The target was thioredoxin from Bacillota: MLTITTNSFENDVLRADKPVLVDFWAQWCPYCRRIAPAFDKVGEQYADTLISGKINYDEEPQLIERFGIDTIPTLLLFKDGKVLGSVVAPASKAAIEAFIKETLAQ

The starting design was an 85-residue minibinder: SARRRRVRRAKRKLLEILPEAEELLERAIAGEPEEDIAHELYALVMERGIPPALVFEPLWRAFQEAVDAGDEELFRRKVRELAAR

The site had two adjoining parts. One ran from the target's W28 and C29 into a helix bearing P30, Y31, R33 and R34, offering rings to pack against and a pair of positive charges. The other consisted of target loops carrying Y57, D58, D70, T71 and I72. The binder's second helix lay mainly against the first part, while the following loop and the start of its third helix met the target loops and W28. Its first helix contributed R3 and R6.

Every structure and outcome described here was computed, and none was measured.

## Trial 1: E57F

With the swap E57F, in the binder's third helix, predicted affinity rose. The glutamate had packed against the target's W28 and hydrogen-bonded to it, but also sat close to the negative charge of target D58. Phenylalanine kept the packing and gave up the hydrogen bond. Relief from charge repulsion probably outweighed that loss, and this variant became the running best.

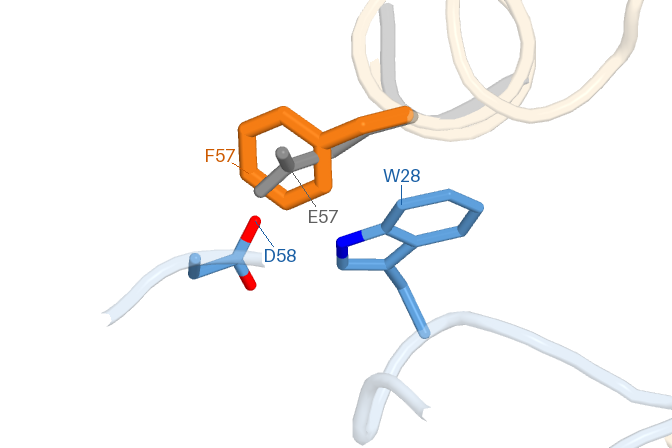
E57F beside target W28 and D58, with the old side chain in gray, the new one in orange and target residues in blue. These views use one predicted model apiece and draw its polar contacts as dashes; some don't hold up in repeat predictions, and the text doesn't count them.

## Trial 2: A53G

A53G, near the start of the third helix, was far superior by the score. Alanine had touched target Y57, D70, T71 and I72, while its backbone hydrogen-bonded to Y57 and to the backbone of D70. Glycine shed the packing but preserved these bonds; elsewhere, a salt bridge from binder R3 to target D70 disappeared. Even a methyl group may have crowded this close approach of the two backbones. The running best now carried E57F+A53G.

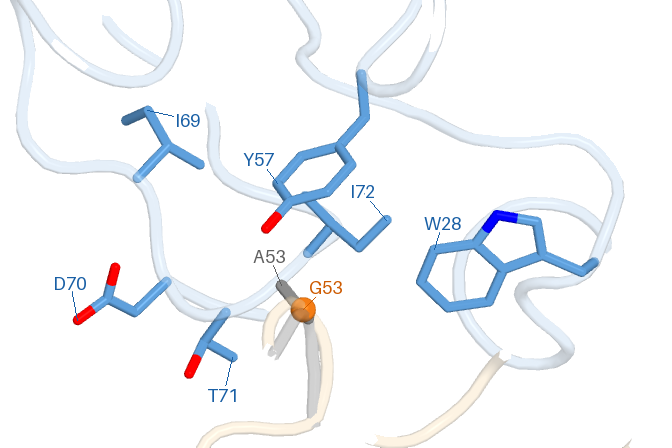
A53G among target W28, Y57, I69, D70, T71 and I72.

## Trial 3: E34R

Predicted affinity fell with E34R, in the binder's second helix, and the swap was not kept. Neither side chain made a lasting contact with the target, so the contacts did not explain the result. A less favorable overall charge on a helix facing target arginines was one possibility.

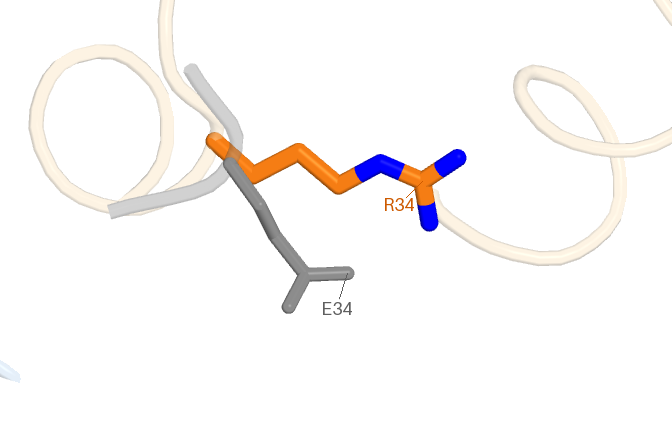
E34R on the binder, with no target residue near enough to be drawn.

## Trial 4: Y42A

The second-helix swap Y42A scored as far inferior to the running best. Tyrosine had rested against target C29, P30 and Y31 and hydrogen-bonded to the backbone of target I72, linking both parts of the site. The alanine variant could not be placed reliably on the target. A methyl group has neither the ring's surface nor its hydroxyl, which suggested that an anchor had been removed.

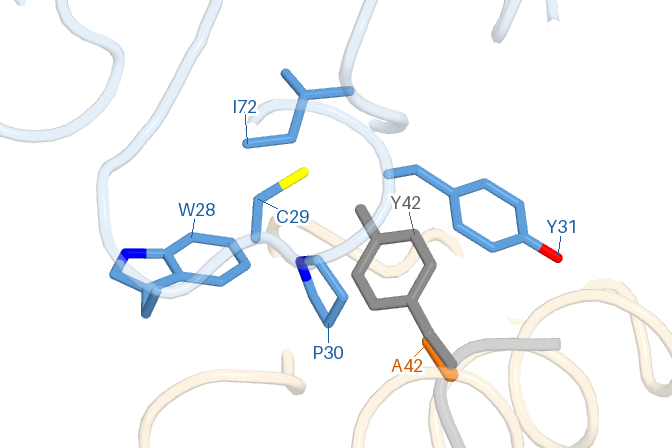
Y42A, laid onto the earlier design's pose, with target W28, C29, P30, Y31 and I72.

## Trial 5: H39K

H39K, also in the second helix, brought a large fall in predicted affinity. In the running best, histidine lay against target P30 and Y31 and hydrogen-bonded to the P30 backbone. Lysine retained only the P30 packing, and binder F56 lost touch with that proline. These losses may have mattered, as may the arrival of a positive charge near the target's R34.

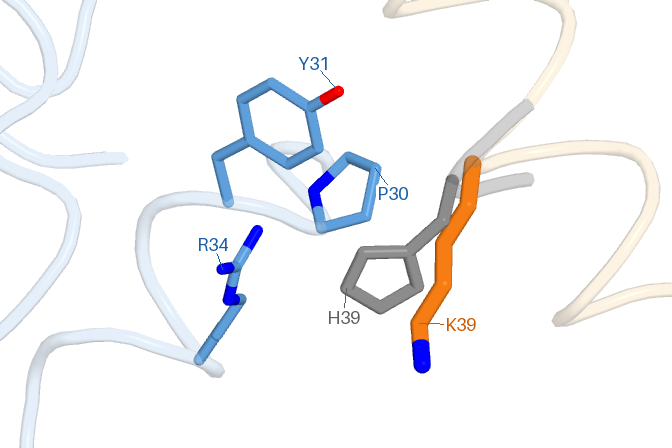
H39K next to target P30, Y31 and R34.

## Trial 6: P51H

The variant carrying P51H was far inferior by the score. Proline, in the loop leading into the binder's third helix, had packed against target D70; with histidine, no dependable binding arrangement emerged. Proline's compact ring restricts the backbone, and it plausibly held the loop in a shape that presented binder G53 to the target.

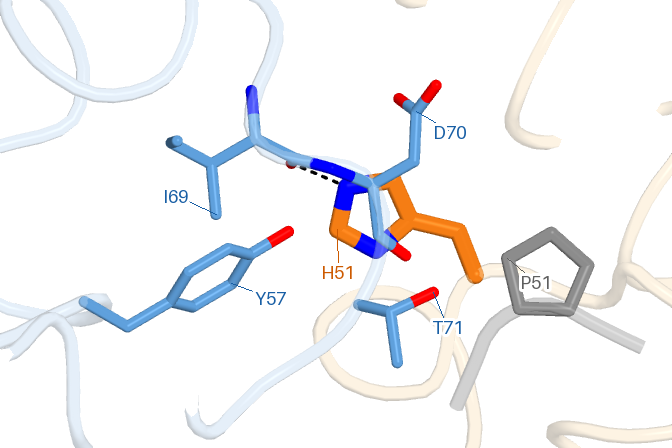
P51H with target Y57, I69, D70 and T71.

## Trial 7: R6F+E35W+L54A

Predicted affinity fell steeply under R6F+E35W+L54A, which altered each of the first three helices. Binder R6 had formed a salt bridge with target D70, binder E35 another with target R33, and binder L54 had leaned on D70. The variant's position was uncertain. Aromatic side chains cannot replace those charge pairs, and alanine lacks leucine's reach, but the cost of each swap could not be separated.

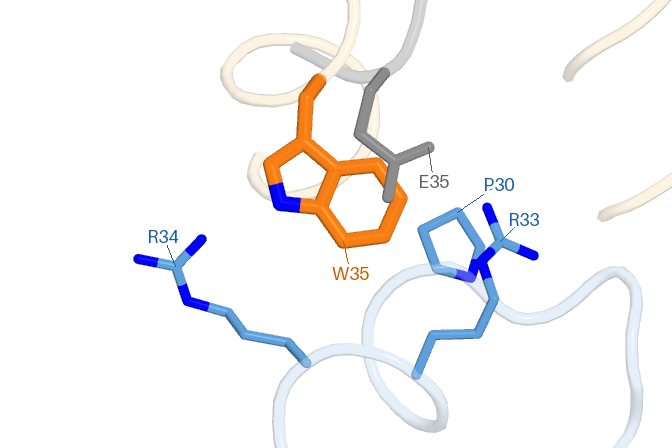
E35W near target P30, R33 and R34.

## Trial 8: P51R+P52S+G53K

By the score, P51R+P52S+G53K was far inferior to the running best. At the entrance to the third helix, the two prolines had touched target D70 and T71 respectively, and the glycine backbone had bonded to target Y57 and D70. No trustworthy complex was predicted afterward. Two new positive charges near an aspartate might seem attractive, but long, flexible side chains probably fitted this tight turn poorly.

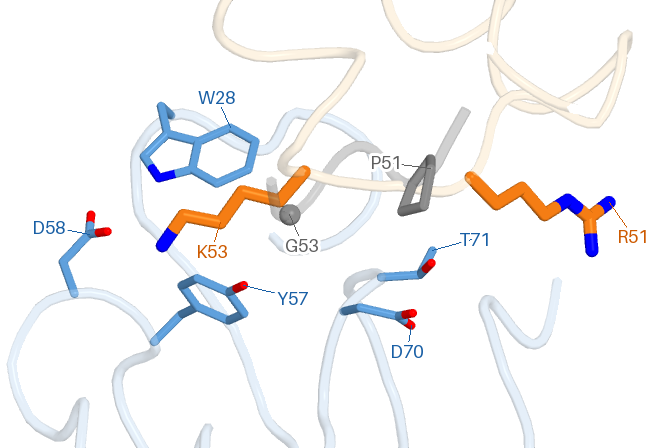
G53K and P51R with target W28, Y57, D58, D70 and T71.

## Trial 9: A38L+P51K+F57D

With A38L+P51K+F57D, predicted affinity fell. Each new side chain kept its predecessor's target partner: leucine met P30, lysine D70 and aspartate W28. Binder Y42 gained contact with W28, while binder F56 parted from P30. The aspartate returned a negative charge to the vicinity of target D58, a likely liability, although losing the loop proline could also have contributed.

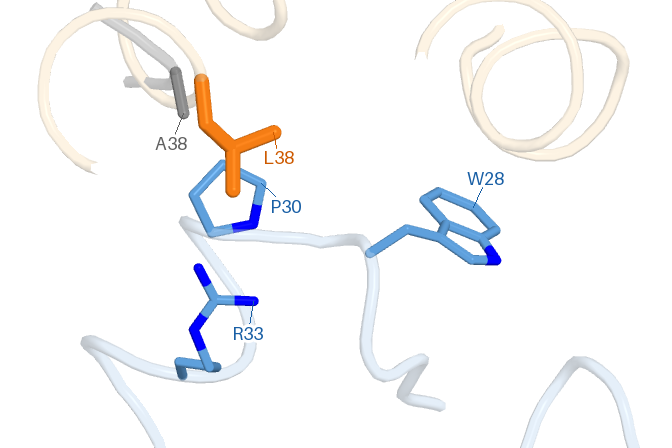
A38L beside target W28, P30 and R33.

## Trial 10: P51R

On its own, P51R made predicted affinity fall sharply. Where the loop proline had rested on target D70, arginine left the binder without a well-defined placement. Together with P51H, this suggested that proline's shape was worth more here than the chance of a salt bridge.

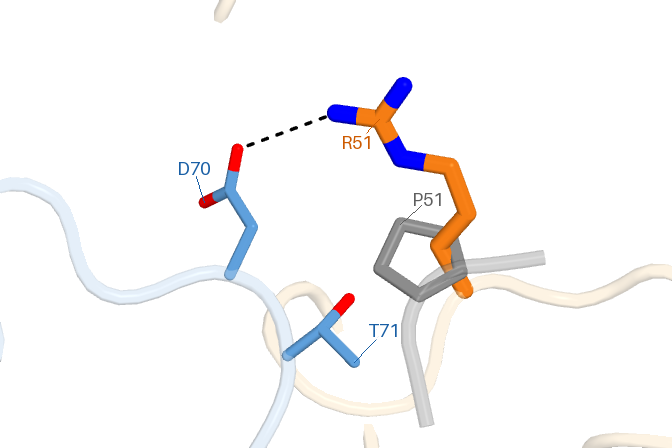
P51R next to target D70 and T71.

## Trial 11: E35Q

E35Q, in the second helix, proved far inferior by the score. Glutamate had formed a salt bridge with target R33, whereas glutamine found no steady partner, and binder A38 also lost its contact with target P30. Because the two side chains are nearly the same size, the result pointed to the charge, which may have secured this end of the helix.

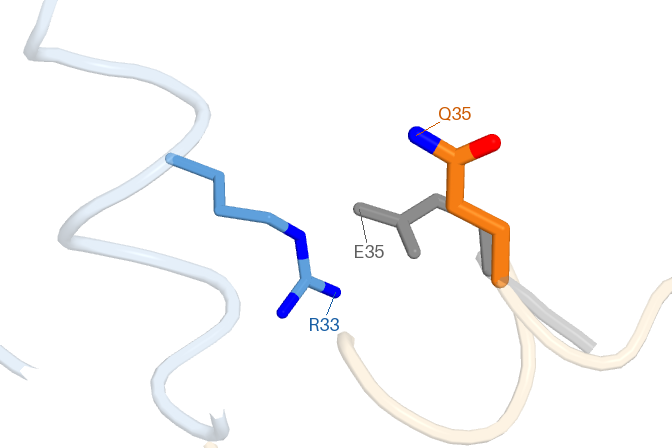
E35Q with target R33.

## Trial 12: R3Y+A38Y+Y42Q

A large fall in predicted affinity followed R3Y+A38Y+Y42Q. Binder R3 had hydrogen-bonded to target Y57, binder A38 had touched target P30, and binder Y42 had spanned the target's C29, P30, Y31 and I72. The variant could not be positioned with confidence. Loss of the ring at position 42 was a plausible cause, given Y42A, but the bulky new tyrosines were not tested separately.

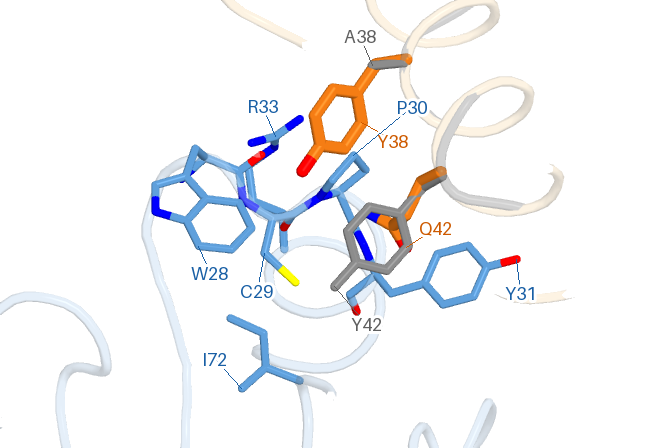
Y42Q and A38Y, laid onto the earlier design's pose, with target W28, C29, P30, Y31, R33 and I72.

## Trial 13: R3W+P51E+F57N

The combination R3W+P51E+F57N scored as far inferior. The replaced residues had supplied a hydrogen bond to target Y57 and packing against target D70 and W28; the new complex was too uncertain for its contacts to be read. Glutamate may have been repelled by D70, and asparagine offered W28 less nonpolar surface, though no single swap could be blamed.

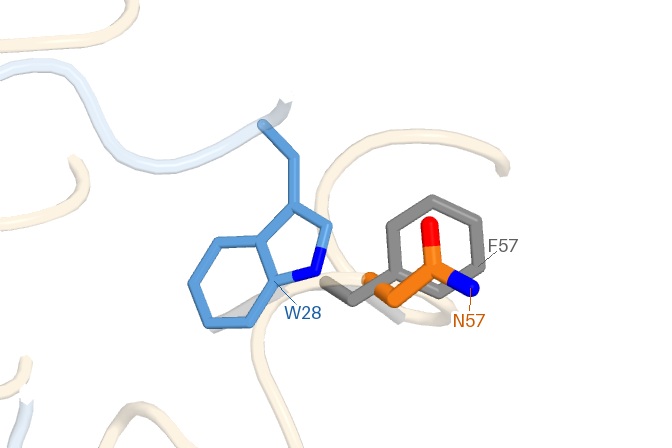
F57N beside target W28.

## Trial 14: G53L

Predicted affinity fell a long way with G53L. Leucine packed against target W28, Y57, D70, T71 and I72, but the glycine's backbone hydrogen bonds vanished. Binder R3 lost its bond to Y57, and binder R6 and P51 both let go of D70. New contacts, from binder D36 to target R34 and from binder M46 to target A89, did not compensate. The larger side chain appeared to act as a wedge, touching more of the target while displacing the polar contacts around it.

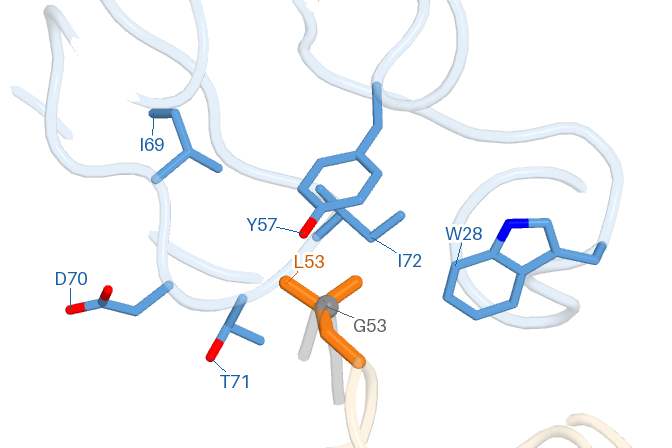
G53L among target W28, Y57, I69, D70, T71 and I72.

## Trial 15: E35D+L54E+F57D

E35D+L54E+F57D was far inferior to the running best by the score. Binder D35 formed salt bridges with both R33 and R34 of the target, and binder E54 exchanged leucine's packing on target D70 for a hydrogen bond to target Y57. Binder D57 still touched target W28, as binder Y42 now did too. These contacts did not readily explain the result, but two added carboxylates on the third helix may have been unwelcome near target D58 and D70.

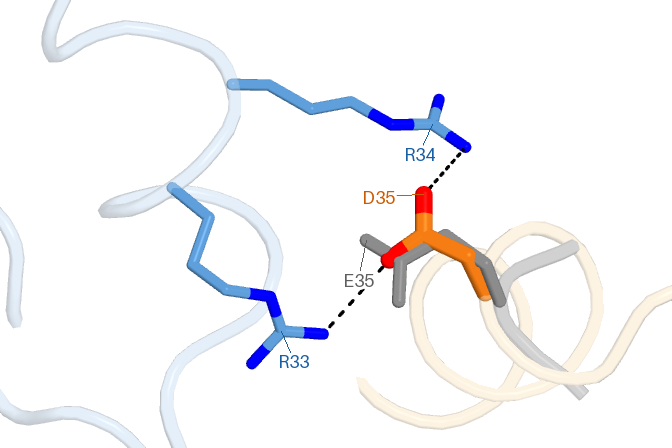
E35D with target R33 and R34.

## Trial 16: G53S+F56L+F57V

The third-helix swaps G53S+F56L+F57V produced a steep fall in predicted affinity. Both phenylalanines had lain against target W28, with F56 also reaching target P30, while glycine had bonded through its backbone to target Y57 and D70. The variant had no reliable pose. Crowding at position 53 would agree with the alanine and leucine results, although the loss of both rings may have added to it.

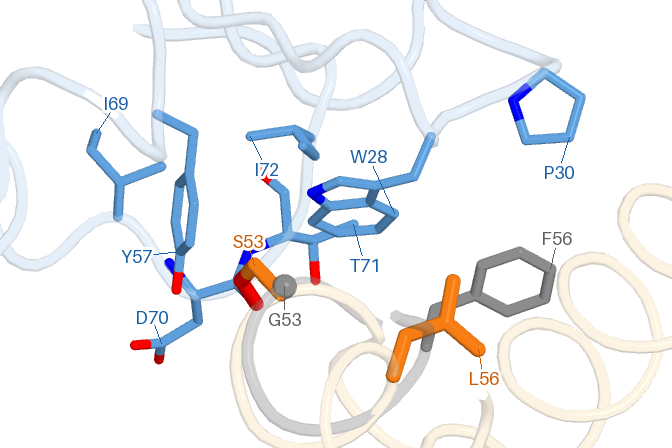
G53S and F56L with target W28, P30, Y57, I69, D70, T71 and I72.

## Trial 17: A38V+H39I+F57K

With A38V+H39I+F57K, predicted affinity rose, and the variant became the running best. Valine and isoleucine both packed on target P30. Lysine maintained contact with target W28 and also reached target D58, forming a salt bridge where the starting glutamate had met a like charge. As with H39K, the histidine's hydrogen bond and its contact with target Y31 were lost, along with binder F56's contact with P30, so these seemed dispensable in this setting. Nonpolar packing and the new charge pair were both plausible benefits, but neither was isolated.

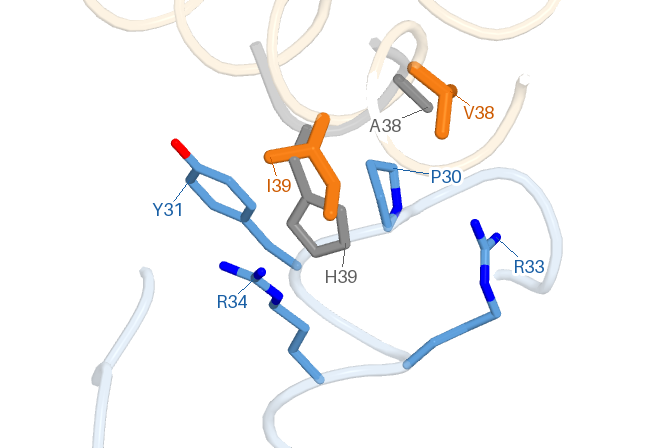
H39I and A38V beside target P30, Y31, R33 and R34.

## The final design and what the site favored

The best design overall carried A38V+H39I+A53G+E57K relative to the start, to which it was far superior by the score, and its interface was predicted with confidence.

Its sequence was: SARRRRVRRAKRKLLEILPEAEELLERAIAGEPEEDIVIELYALVMERGIPPGLVFKPLWRAFQEAVDAGDEELFRRKVRELAAR

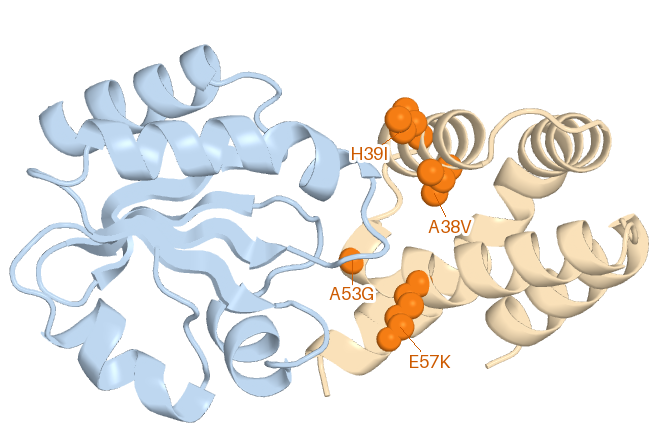
The whole final complex, with the target in pale blue, the binder in pale orange and side chains that differ from the start as orange spheres.

The predictions favored a close backbone approach to the target's Y57 and D70, with glycine at binder position 53 and proline at 51. They also favored tyrosine at binder position 42, covering target C29, P30 and Y31 while bonding to I72, and a negative charge at binder position 35, opposite target R33. Single swaps supported each of these choices.

At binder position 57, the preferred side chains packed on target W28 without repelling D58: phenylalanine, or lysine with its added salt bridge. The evidence for lysine was shared with that for branched nonpolar residues at binder positions 38 and 39, against target P30. The polar contacts of binder R3 and R6 and the packing of M46, P52, L54 and F56 completed the interface, though none was tested alone.

The predictions argued against adding a side chain at binder position 53, replacing P51, removing the Y42 ring or neutralizing E35. They also disfavored arginine at 34, lysine at 39 and acidic residues facing the target's D58. Overall, they rewarded close fit and complementary charge more than additional contacts.